# Design review: a helical minibinder against an Acidobacteriota PH domain-containing protein

The target is a PH domain-containing protein from Acidobacteriota, or possibly one domain of it. Its binding site spans a few strands, a long loop and a largely hydrophobic helical surface near the C-terminus.

Target sequence: MTTEKIERNKWIDAVGKLISLTQERKLVWRVTYGQATGWDSPPTLYEATYGSKTLRLSGQQLYLVEPESDAAWEFPETEATAHLLEAVQYQIVGVGGFLDELLAEAV

The starting binder has 79 residues and three helices: MDSLLDNPLFQRFAEELRERLGPDMISEDQIAVAFSLFLEYVREVRKRNGDLSDEEIEEQLKRFVRLFAAELRRLQEEQ

In silico complex, binder last:
Amino acid sequence: MTTEKIERNKWIDAVGKLISLTQERKLVWRVTYGQATGWDSPPTLYEATYGSKTLRLSGQQLYLVEPESDAAWEFPETEATAHLLEAVQYQIVGVGGFLDELLAEAV
Amino acid sequence: MDSLLDNPLFQRFAEELRERLGPDMISEDQIAVAFSLFLEYVREVRKRNGDLSDEEIEEQLKRFVRLFAAELRRLQEEQ
């Protein structure tokens, strides 16, 4: 197992904890609105306070933002980040699996 | 600066969704999430079928909203 694979697994595990906290509603997300520029722009941002820091999720891009700085640290993108997005969206709206079913039946 | 609330497609989507569900049945955050799912759906349709006309987008919007609202109501009734 390479050093890169070990570090990637650590990030997967870290995001996995965020997923669990989100599902348990110990990590509560809210919508913040970004600039909408068309079909390819992410129009919706999600934010949650975790301790003294802010987590920001835009699509599958997850950031850790310090409260009094413009500095943001981007988590390495993994398959777990897509699952976090699903958990966040489910926490807010309560509908899961709908898109997959719709796409499987449509076009 | 501009926000999602100023986006004409979002405004159209939100209008249709609120009309289907009733004005107090869905929050602004929930509408924003639903819209994000709609955009993901449309992006996938475009990949499969090519670009959509404005009329086709409106058709997909109405279809998505109808099915999404029905699913949300069903889940809420199941508790």
């Amino acid at each position: 197992m390479t050093t890169e694979k070990i570090e990637r697994n650590k990030w997967i595990d870290a995001v996995g904890k965020l997923i669990s906290l989100t599902q348990e509603r110990k990590l509560v997300w809210r919508v913040t609105y970004g600039q909408a520029t068309g079909w390819d722009s992410p129009p919706t941002l999600y934010e949650a306070t975790y301790g003294s820091k802010t987590l920001r999720l835009s699509g599958q891009q997850l950031y850790l933002v310090e409260p009094e700085s413009d500095a943001a640290w981007e988590f390495p993108e993994t398959e777990a980040t897509a699952h976090l997005l699903e958990a966040v969206q489910y926490q807010i709206v309560g509908v899961g699996g709908f898109l997959d079913e719709l796409l499987a039946e449509a076009v | 600066m501009d926000s999602l609330l100023d986006n004409p497609l979002f405004q159209r989507f939100a209008e249709e969704l609120r009309e289907r569900l009733g004005p107090d049945m869905i929050s602004e955050d929930q509408i924003a999430v639903a819209f994000s799912l709609f955009l993901e759906y449309v992006r996938e349709v475009r990949k499969r079928n090519g670009d959509l006309s404005d009329e086709e987008i409106e058709e997909q919007l109405k279809r998505f909203v109808r099915l999404f609202a029905a699913e949300l109501r069903r889940l809420q009734e199941e508790q």

All structures and binding effects here are computed predictions, and none has been measured. Each variant is built on and compared with the reference, the best design up to that point.

## Helices 2 and 3 across the site

When introduced into this binder, N7F+V33N+E40M is predicted to impair binding. The binder's Val33 normally sits among the target's Tyr46, Gln89, Ile92 and Val93, and its Glu40 rests on target Leu99, while position 7 has no stable contact. The variant cannot be placed reliably. A polar asparagine in the mostly hydrophobic Val33 niche is a plausible cause, but no mutation is isolated.

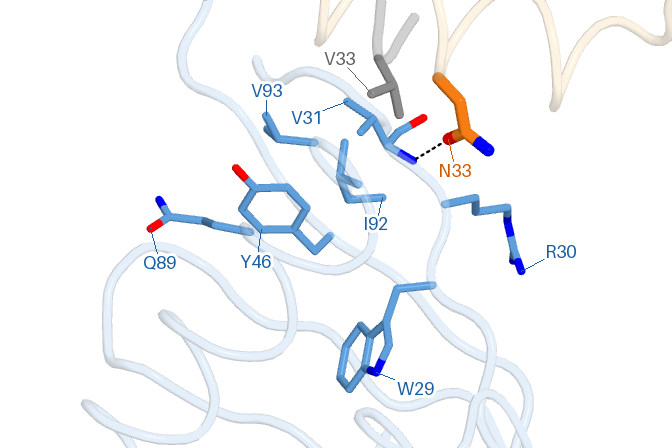
V33N near target Tyr46, Gln89, Ile92 and Val93, with the old side chain gray, the new one orange and target residues blue. These views use one predicted model apiece and draw its polar contacts as dashes; the text goes by what most predictions agree on, which may be fewer bonds.

The predicted grip of the F68L variant on the target loosens. In helix 3, the binder's Phe68 covers the target's Val93, Val95 and Phe98; with leucine, no dependable binding mode emerges. Hydrophobicity alone seems insufficient here, and the broad, flat ring may be needed.

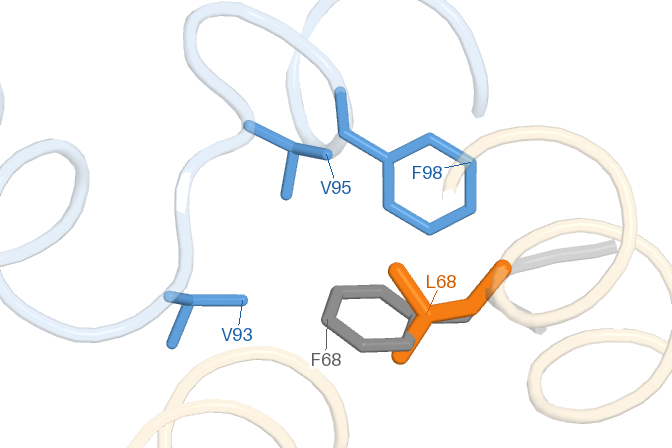
F68L with target Val93, Val95 and Phe98.

Taken as a set, M1S+D2M+E71A appears to favor binding in the model, and it becomes the reference. The binder's first two residues have no lasting target contact before or after. In helix 3, Ala71 lies against target Phe98, as Glu71 did. Removing a charge beside that ring could help, although the N-terminal mutations may share the credit.

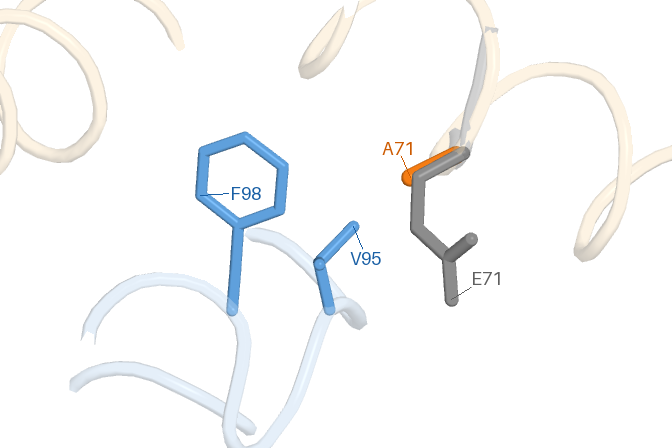
E71A with target Val95 and Phe98.

Introduced into this new reference, S36D has no clear effect on predicted binding and is not kept. The binder's Ser36, in helix 2, only grazes target Thr44 and Tyr46. Aspartate rests on Thr44 and hydrogen-bonds to target Tyr46 and Gln89, but the binder's Asp29 loses its bond to the target's Val31 backbone, which may offset the gain.

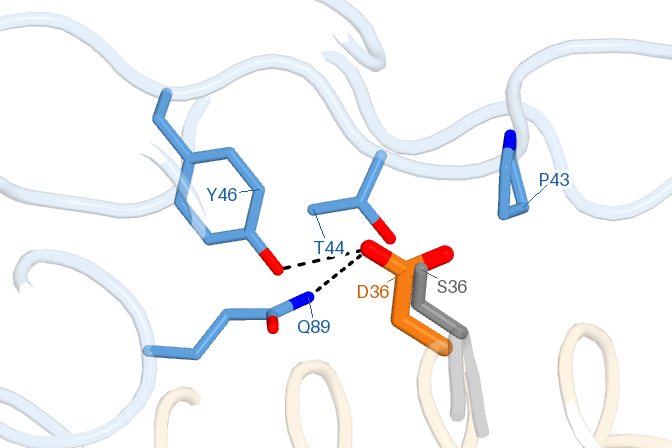
S36D with target Pro43, Thr44, Tyr46 and Gln89.

The modelled grip of the F64V variant loosens. The binder's Phe64, in helix 3, spans target Phe98 and Leu102, whereas valine reaches only Leu102. The binder's Ala71 also loses Phe98, suggesting that the smaller side chain leaves this patch poorly covered.

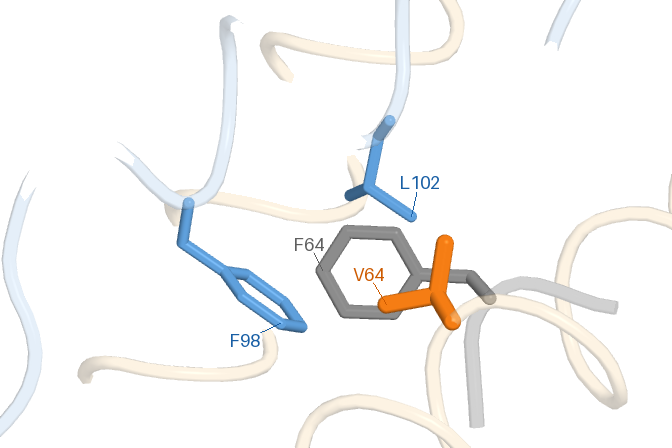
F64V with target Phe98 and Leu102.

Taken on its own, F68Y appears to disfavor predicted binding. Tyrosine keeps the phenylalanine's contacts with target Val93 and Phe98 but loses Val95. The added hydroxyl probably fits badly on this nonpolar surface, so an aromatic ring is not enough either.

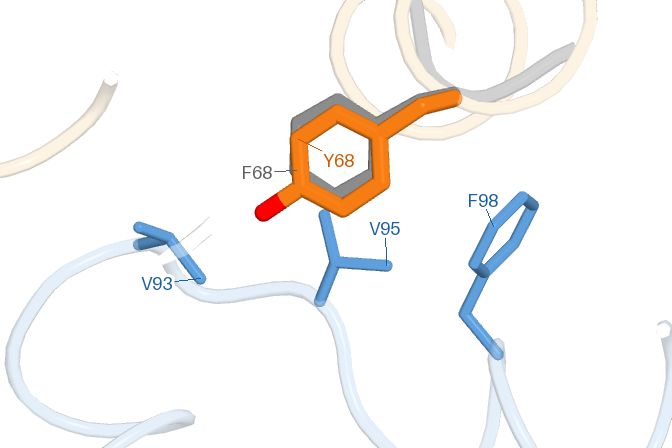
F68Y with target Val93, Val95 and Phe98.

## The target's long loop and neighboring strands

In this binder, L39H is predicted to improve binding greatly, and it is carried forward. The binder's Leu39, in helix 2, simply leans on the target's Trp39. Histidine keeps that contact, adds target Pro43 and hydrogen-bonds to the target's Gly38 backbone. A compact polar ring seems well suited to a loop offering both ring surfaces and exposed backbone. The binder's Leu4 and Phe35 also reach Pro43, and its Arg63 forms a salt bridge with target Glu105, though contacts with target Val31 are lost.

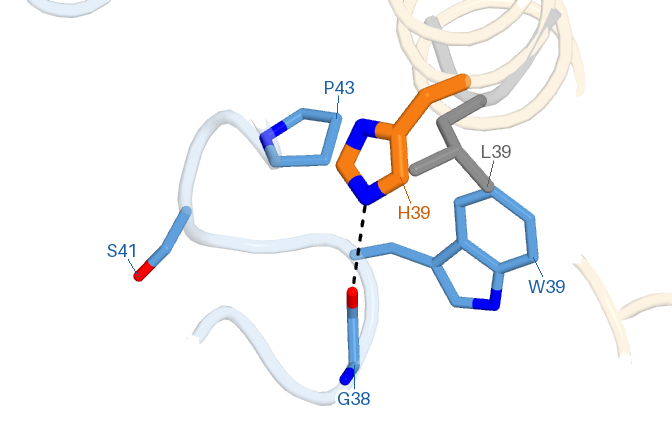
L39H with target Gly38, Trp39, Ser41 and Pro43.

With S36D made on this new reference, the predicted grip tightens, and the mutation is kept. The binder's Ser36 here hydrogen-bonds to target Thr44. Aspartate instead lies against Thr44 and Tyr46 and accepts hydrogen bonds from target Tyr46 and Gln89. The binder's Ala32 regains target Val31 and makes a backbone hydrogen bond with Thr44. Since S36D was neutral earlier, its value apparently depends on the arrangement that the binder's His39 establishes.

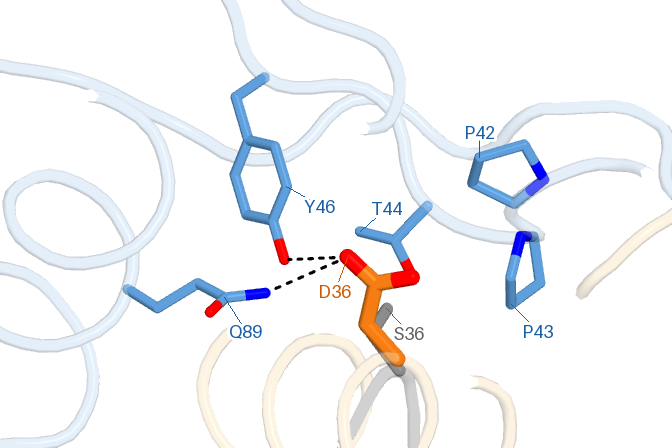
S36D with target Pro42, Pro43, Thr44, Tyr46 and Gln89.

By itself, L9R appears binding-neutral in the prediction and is not adopted. In helix 1 of the binder, arginine lies on target Trp39 as leucine did, presumably using its aliphatic stem. Other contacts trade off: the binder's Asn7 gains a bond to the target's Ala36 backbone, while its His39 loses one to the target's Ser41 backbone.

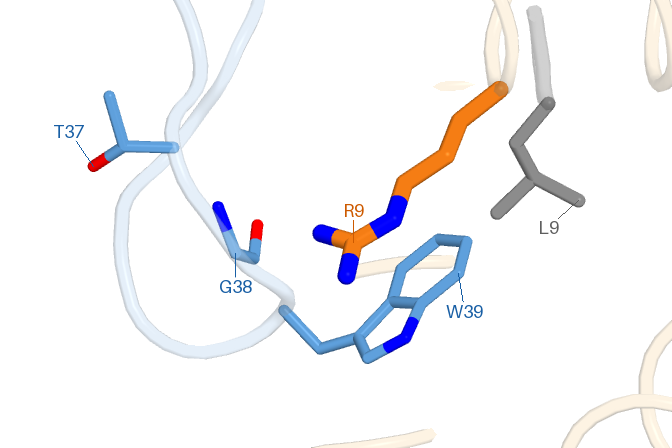
L9R with target Thr37, Gly38 and Trp39.

## The rim of the interface and helix 2

Introducing S3F+S27T+N49L is predicted to impair binding severely. The binder's Ser3 only brushes target Gly34 and Gln35, and phenylalanine settles against both. However, the binder's Leu4 loses target Pro43, its Leu5 loses target Tyr33, and its Ala32 loses the bond to target Thr44. The bulky ring may displace the N-terminal segment, though positions 27 and 49, without stable contacts in either form, could act indirectly.

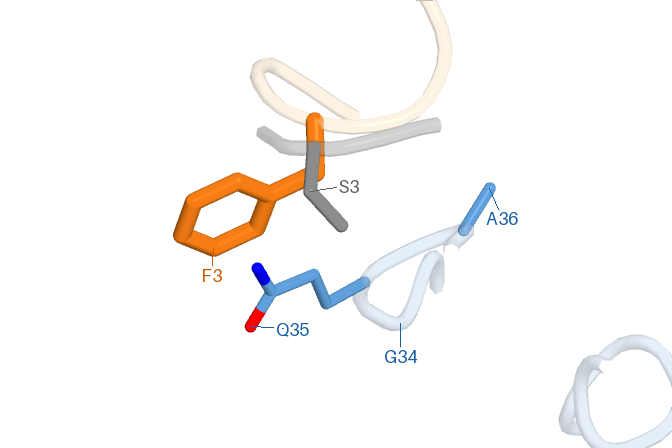
S3F with target Gly34, Gln35 and Ala36.

The computed grip of the Q60R variant neither tightens nor loosens, so the reference stands. The binder's Gln60, in helix 3, has no regular partner, and arginine just reaches the target's terminal Val107. The binder's Val45 and Arg48 also meet Val107, but contact with this chain end seems to add little.

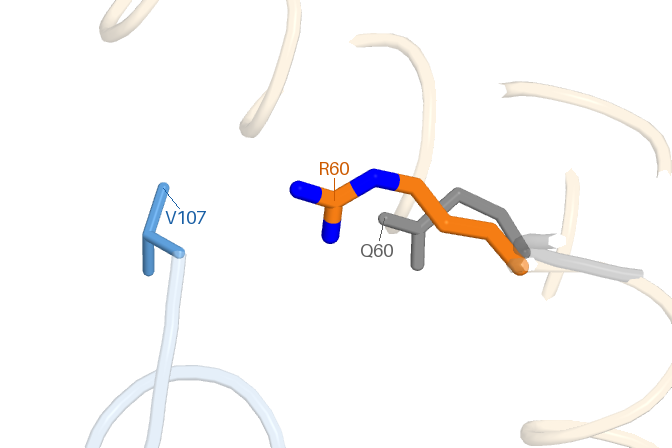
Q60R with target Val107.

Taken alone, Y41P appears to disfavor predicted binding strongly. The binder's Tyr41 covers target Leu99, Leu102 and Leu103, while proline holds none of them. The binder shifts on the target, and its Leu4 and Leu9 lose contacts with the long loop. Proline removes a large packing surface and probably distorts helix 2 as well.

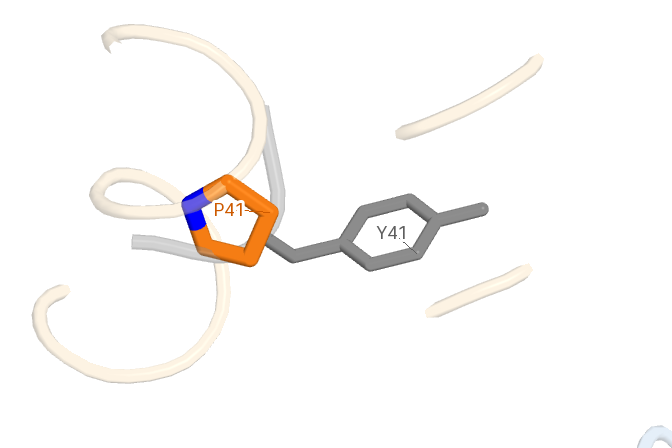
Y41P, with the old binder overlaid on the new pose and no target residue near enough to draw.

When introduced together, S3F+L9R+N49L impairs predicted binding. The binder's Phe3 only skims target Gly34 and Gln35, like the serine; Arg9 adds target Gly38 to the existing Trp39 contact; and position 49 still has no stable partner. The binder's Leu4 again loses target Pro43. L9R alone was neutral, so suspicion falls on S3F and N49L, shared with the earlier unfavorable variant but never separated.

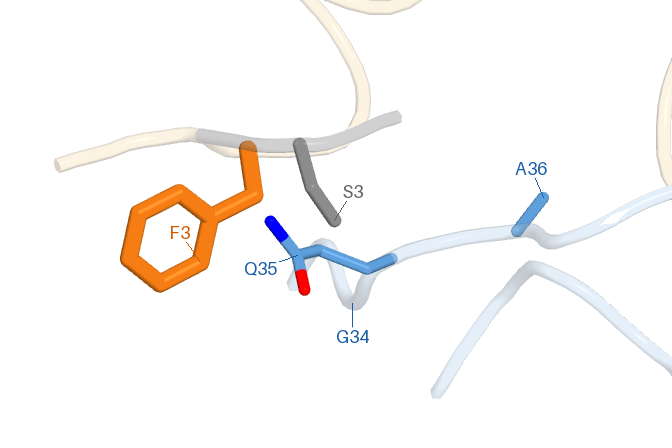
S3F with target Gly34, Gln35 and Ala36.

For D6E, the predicted grip is essentially unchanged, and the mutation is not retained. Neither acid engages the target consistently from the binder's N-terminal loop. The neighboring Asn7 gains a bond to the target's Ala36 backbone, without evident benefit.

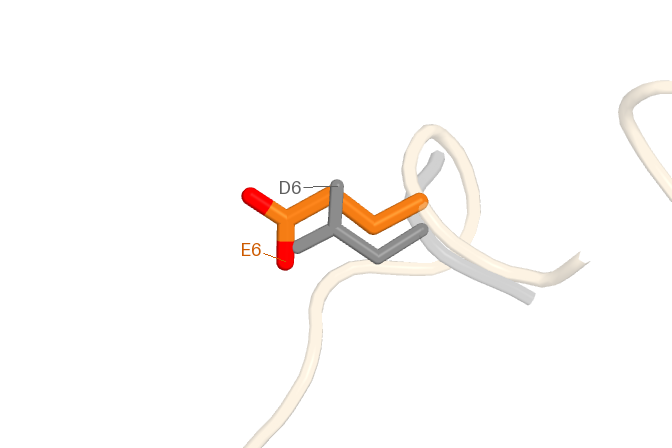
D6E, with no target residue close enough to be drawn.

As a group, Y41E+R43A+L67M appears to disfavor binding heavily in the model. The binder's Glu41 loses the target leucines that tyrosine covered. Its Ala43 gives up arginine's hydrogen bond to the backbone of target Trp39 and hardly reaches that residue. Its Met67 meets target Glu105 where leucine met Phe98. Losing Tyr41 fits the proline result, but all three mutations remove contacts and any could contribute.

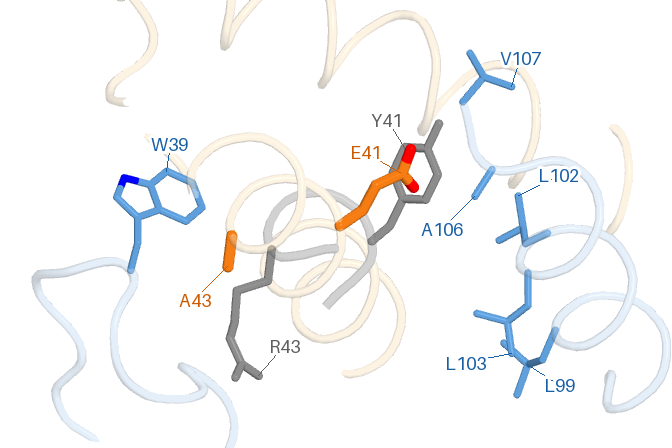
Y41E and R43A with target Trp39, Leu99, Leu102 and Leu103.

## Around target Trp39, Phe98 and Tyr33

S27T+F35Y+H39W is predicted to impair binding when introduced into the reference. The binder's Tyr35 loses the contact that phenylalanine made with target Pro43. Tryptophan at binder position 39 loses histidine's bonds to the target's Gly38 and Ser41 backbone, along with its packing on target Trp39 and Pro43. Position 27 stays out of contact. The larger rings may not fit against the loop, though their effects cannot be separated.

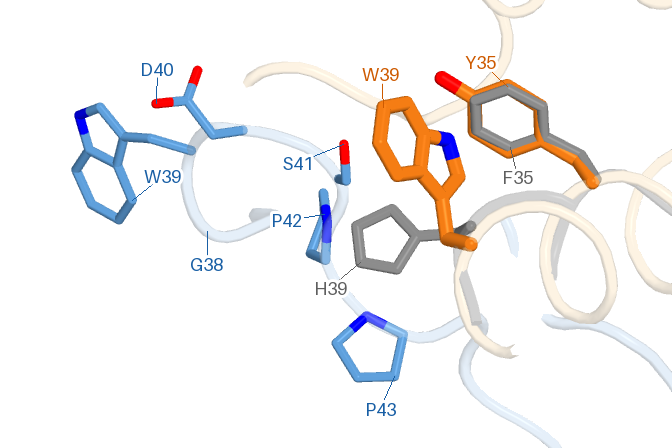
H39W and F35Y with the target loop from Gly38 to Pro43.

The modelled grip of E28D+R46M+Q60R neither tightens nor loosens, and the reference stays. The binder's Asp28 makes a backbone hydrogen bond with target Tyr33, which glutamate scarcely touched. Its Met46 lies on target Trp39 as arginine did, and its Arg60 again grazes target Val107. A positive charge at binder position 46 therefore seems dispensable.

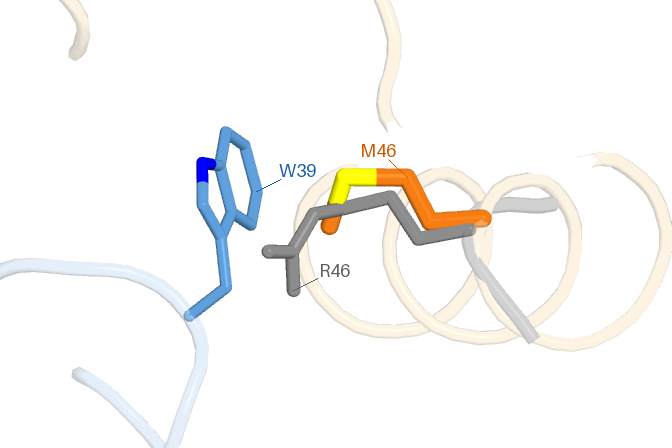
R46M with target Trp39.

On its own, F68V appears to disfavor predicted binding sharply. Valine retains target Phe98 but loses Val93 and Val95, and the binder's Leu67 moves from Phe98 to target Leu102. Together with the leucine and tyrosine results, this suggests that the patch needs both the reach and the nonpolar edge of phenylalanine.

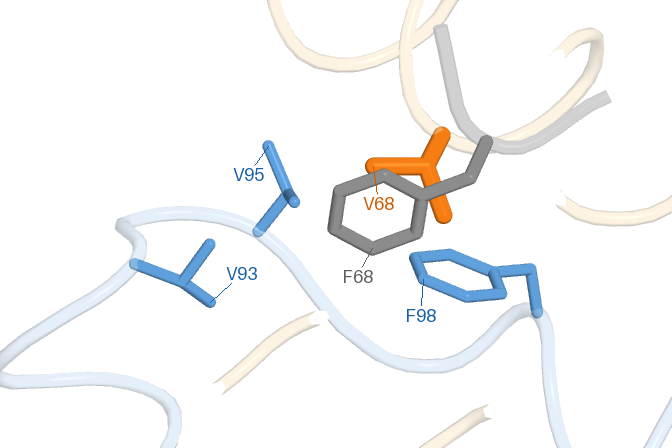
F68V with target Val93, Val95 and Phe98.

Introducing L4E+E28Q+L67N is expected to impair binding substantially. The binder's Leu4 rests on target Tyr33 and Pro43 and shares a backbone hydrogen bond with Gly34, whereas glutamate makes only glancing contact with target Tyr33 and Thr44. The binder's Gln28 engages Tyr33 more closely than glutamate did, and its Asn67 keeps target Phe98 and adds Leu102. Losing the Leu4 anchor is a plausible cause, but so is placing polar Asn67 on a hydrophobic patch.

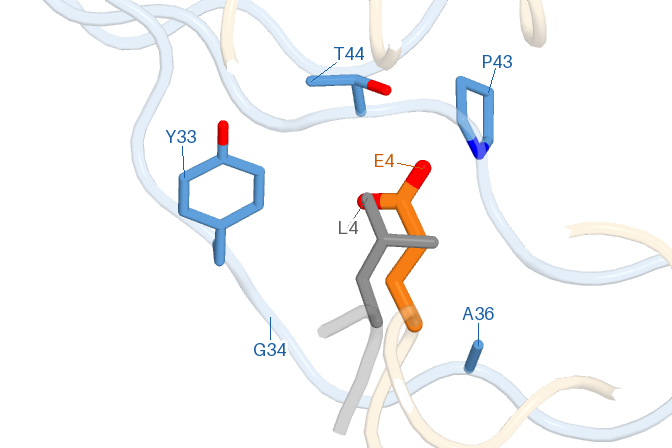
L4E with target Tyr33, Gly34, Pro43 and Thr44.

## What this target wants from a binder

The best design carries M1S+D2M+S36D+L39H+E71A. It is predicted to bind far better than the start, with a confidently modelled interface.

Final sequence: SMSLLDNPLFQRFAEELRERLGPDMISEDQIAVAFDLFHEYVREVRKRNGDLSDEEIEEQLKRFVRLFAAALRRLQEEQ

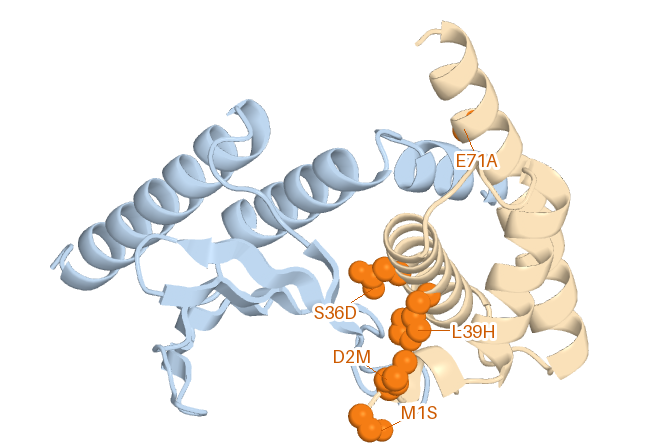
The final complex, with the target pale blue, the binder pale orange and the side chains that differ from the start as orange spheres.

On the target's helical surface, the predictions favor large hydrophobic side chains: binder Phe68 over Val93, Val95 and Phe98, Phe64 over Phe98 and Leu102, and Tyr41 over Leu99, Leu102 and Leu103. Binder Val33, Leu67 and Ala71 complete this face, although they were tested only in combinations.

At the loop and strands, the predictions favor well-placed polar groups. Binder His39 packs on target Trp39 and Pro43 while bonding to the loop backbone, and with it present, Asp36 helps by engaging target Tyr46 and Gln89. Binder Leu4, Phe35 and Arg43 also hold the loop and seem worth preserving.

The predictions argue against shrinking the binder's Phe64 or Phe68, adding a hydroxyl at 68, or placing proline at 41. Combinations with a charge at binder position 4 or 41, larger rings at 35 and 39, or S3F with N49L also fare poorly. Binder positions 6, 9, 28, 46 and 60 tolerate certain substitutions without predicted gain, so an extra contact at the rim does not by itself signal a better design.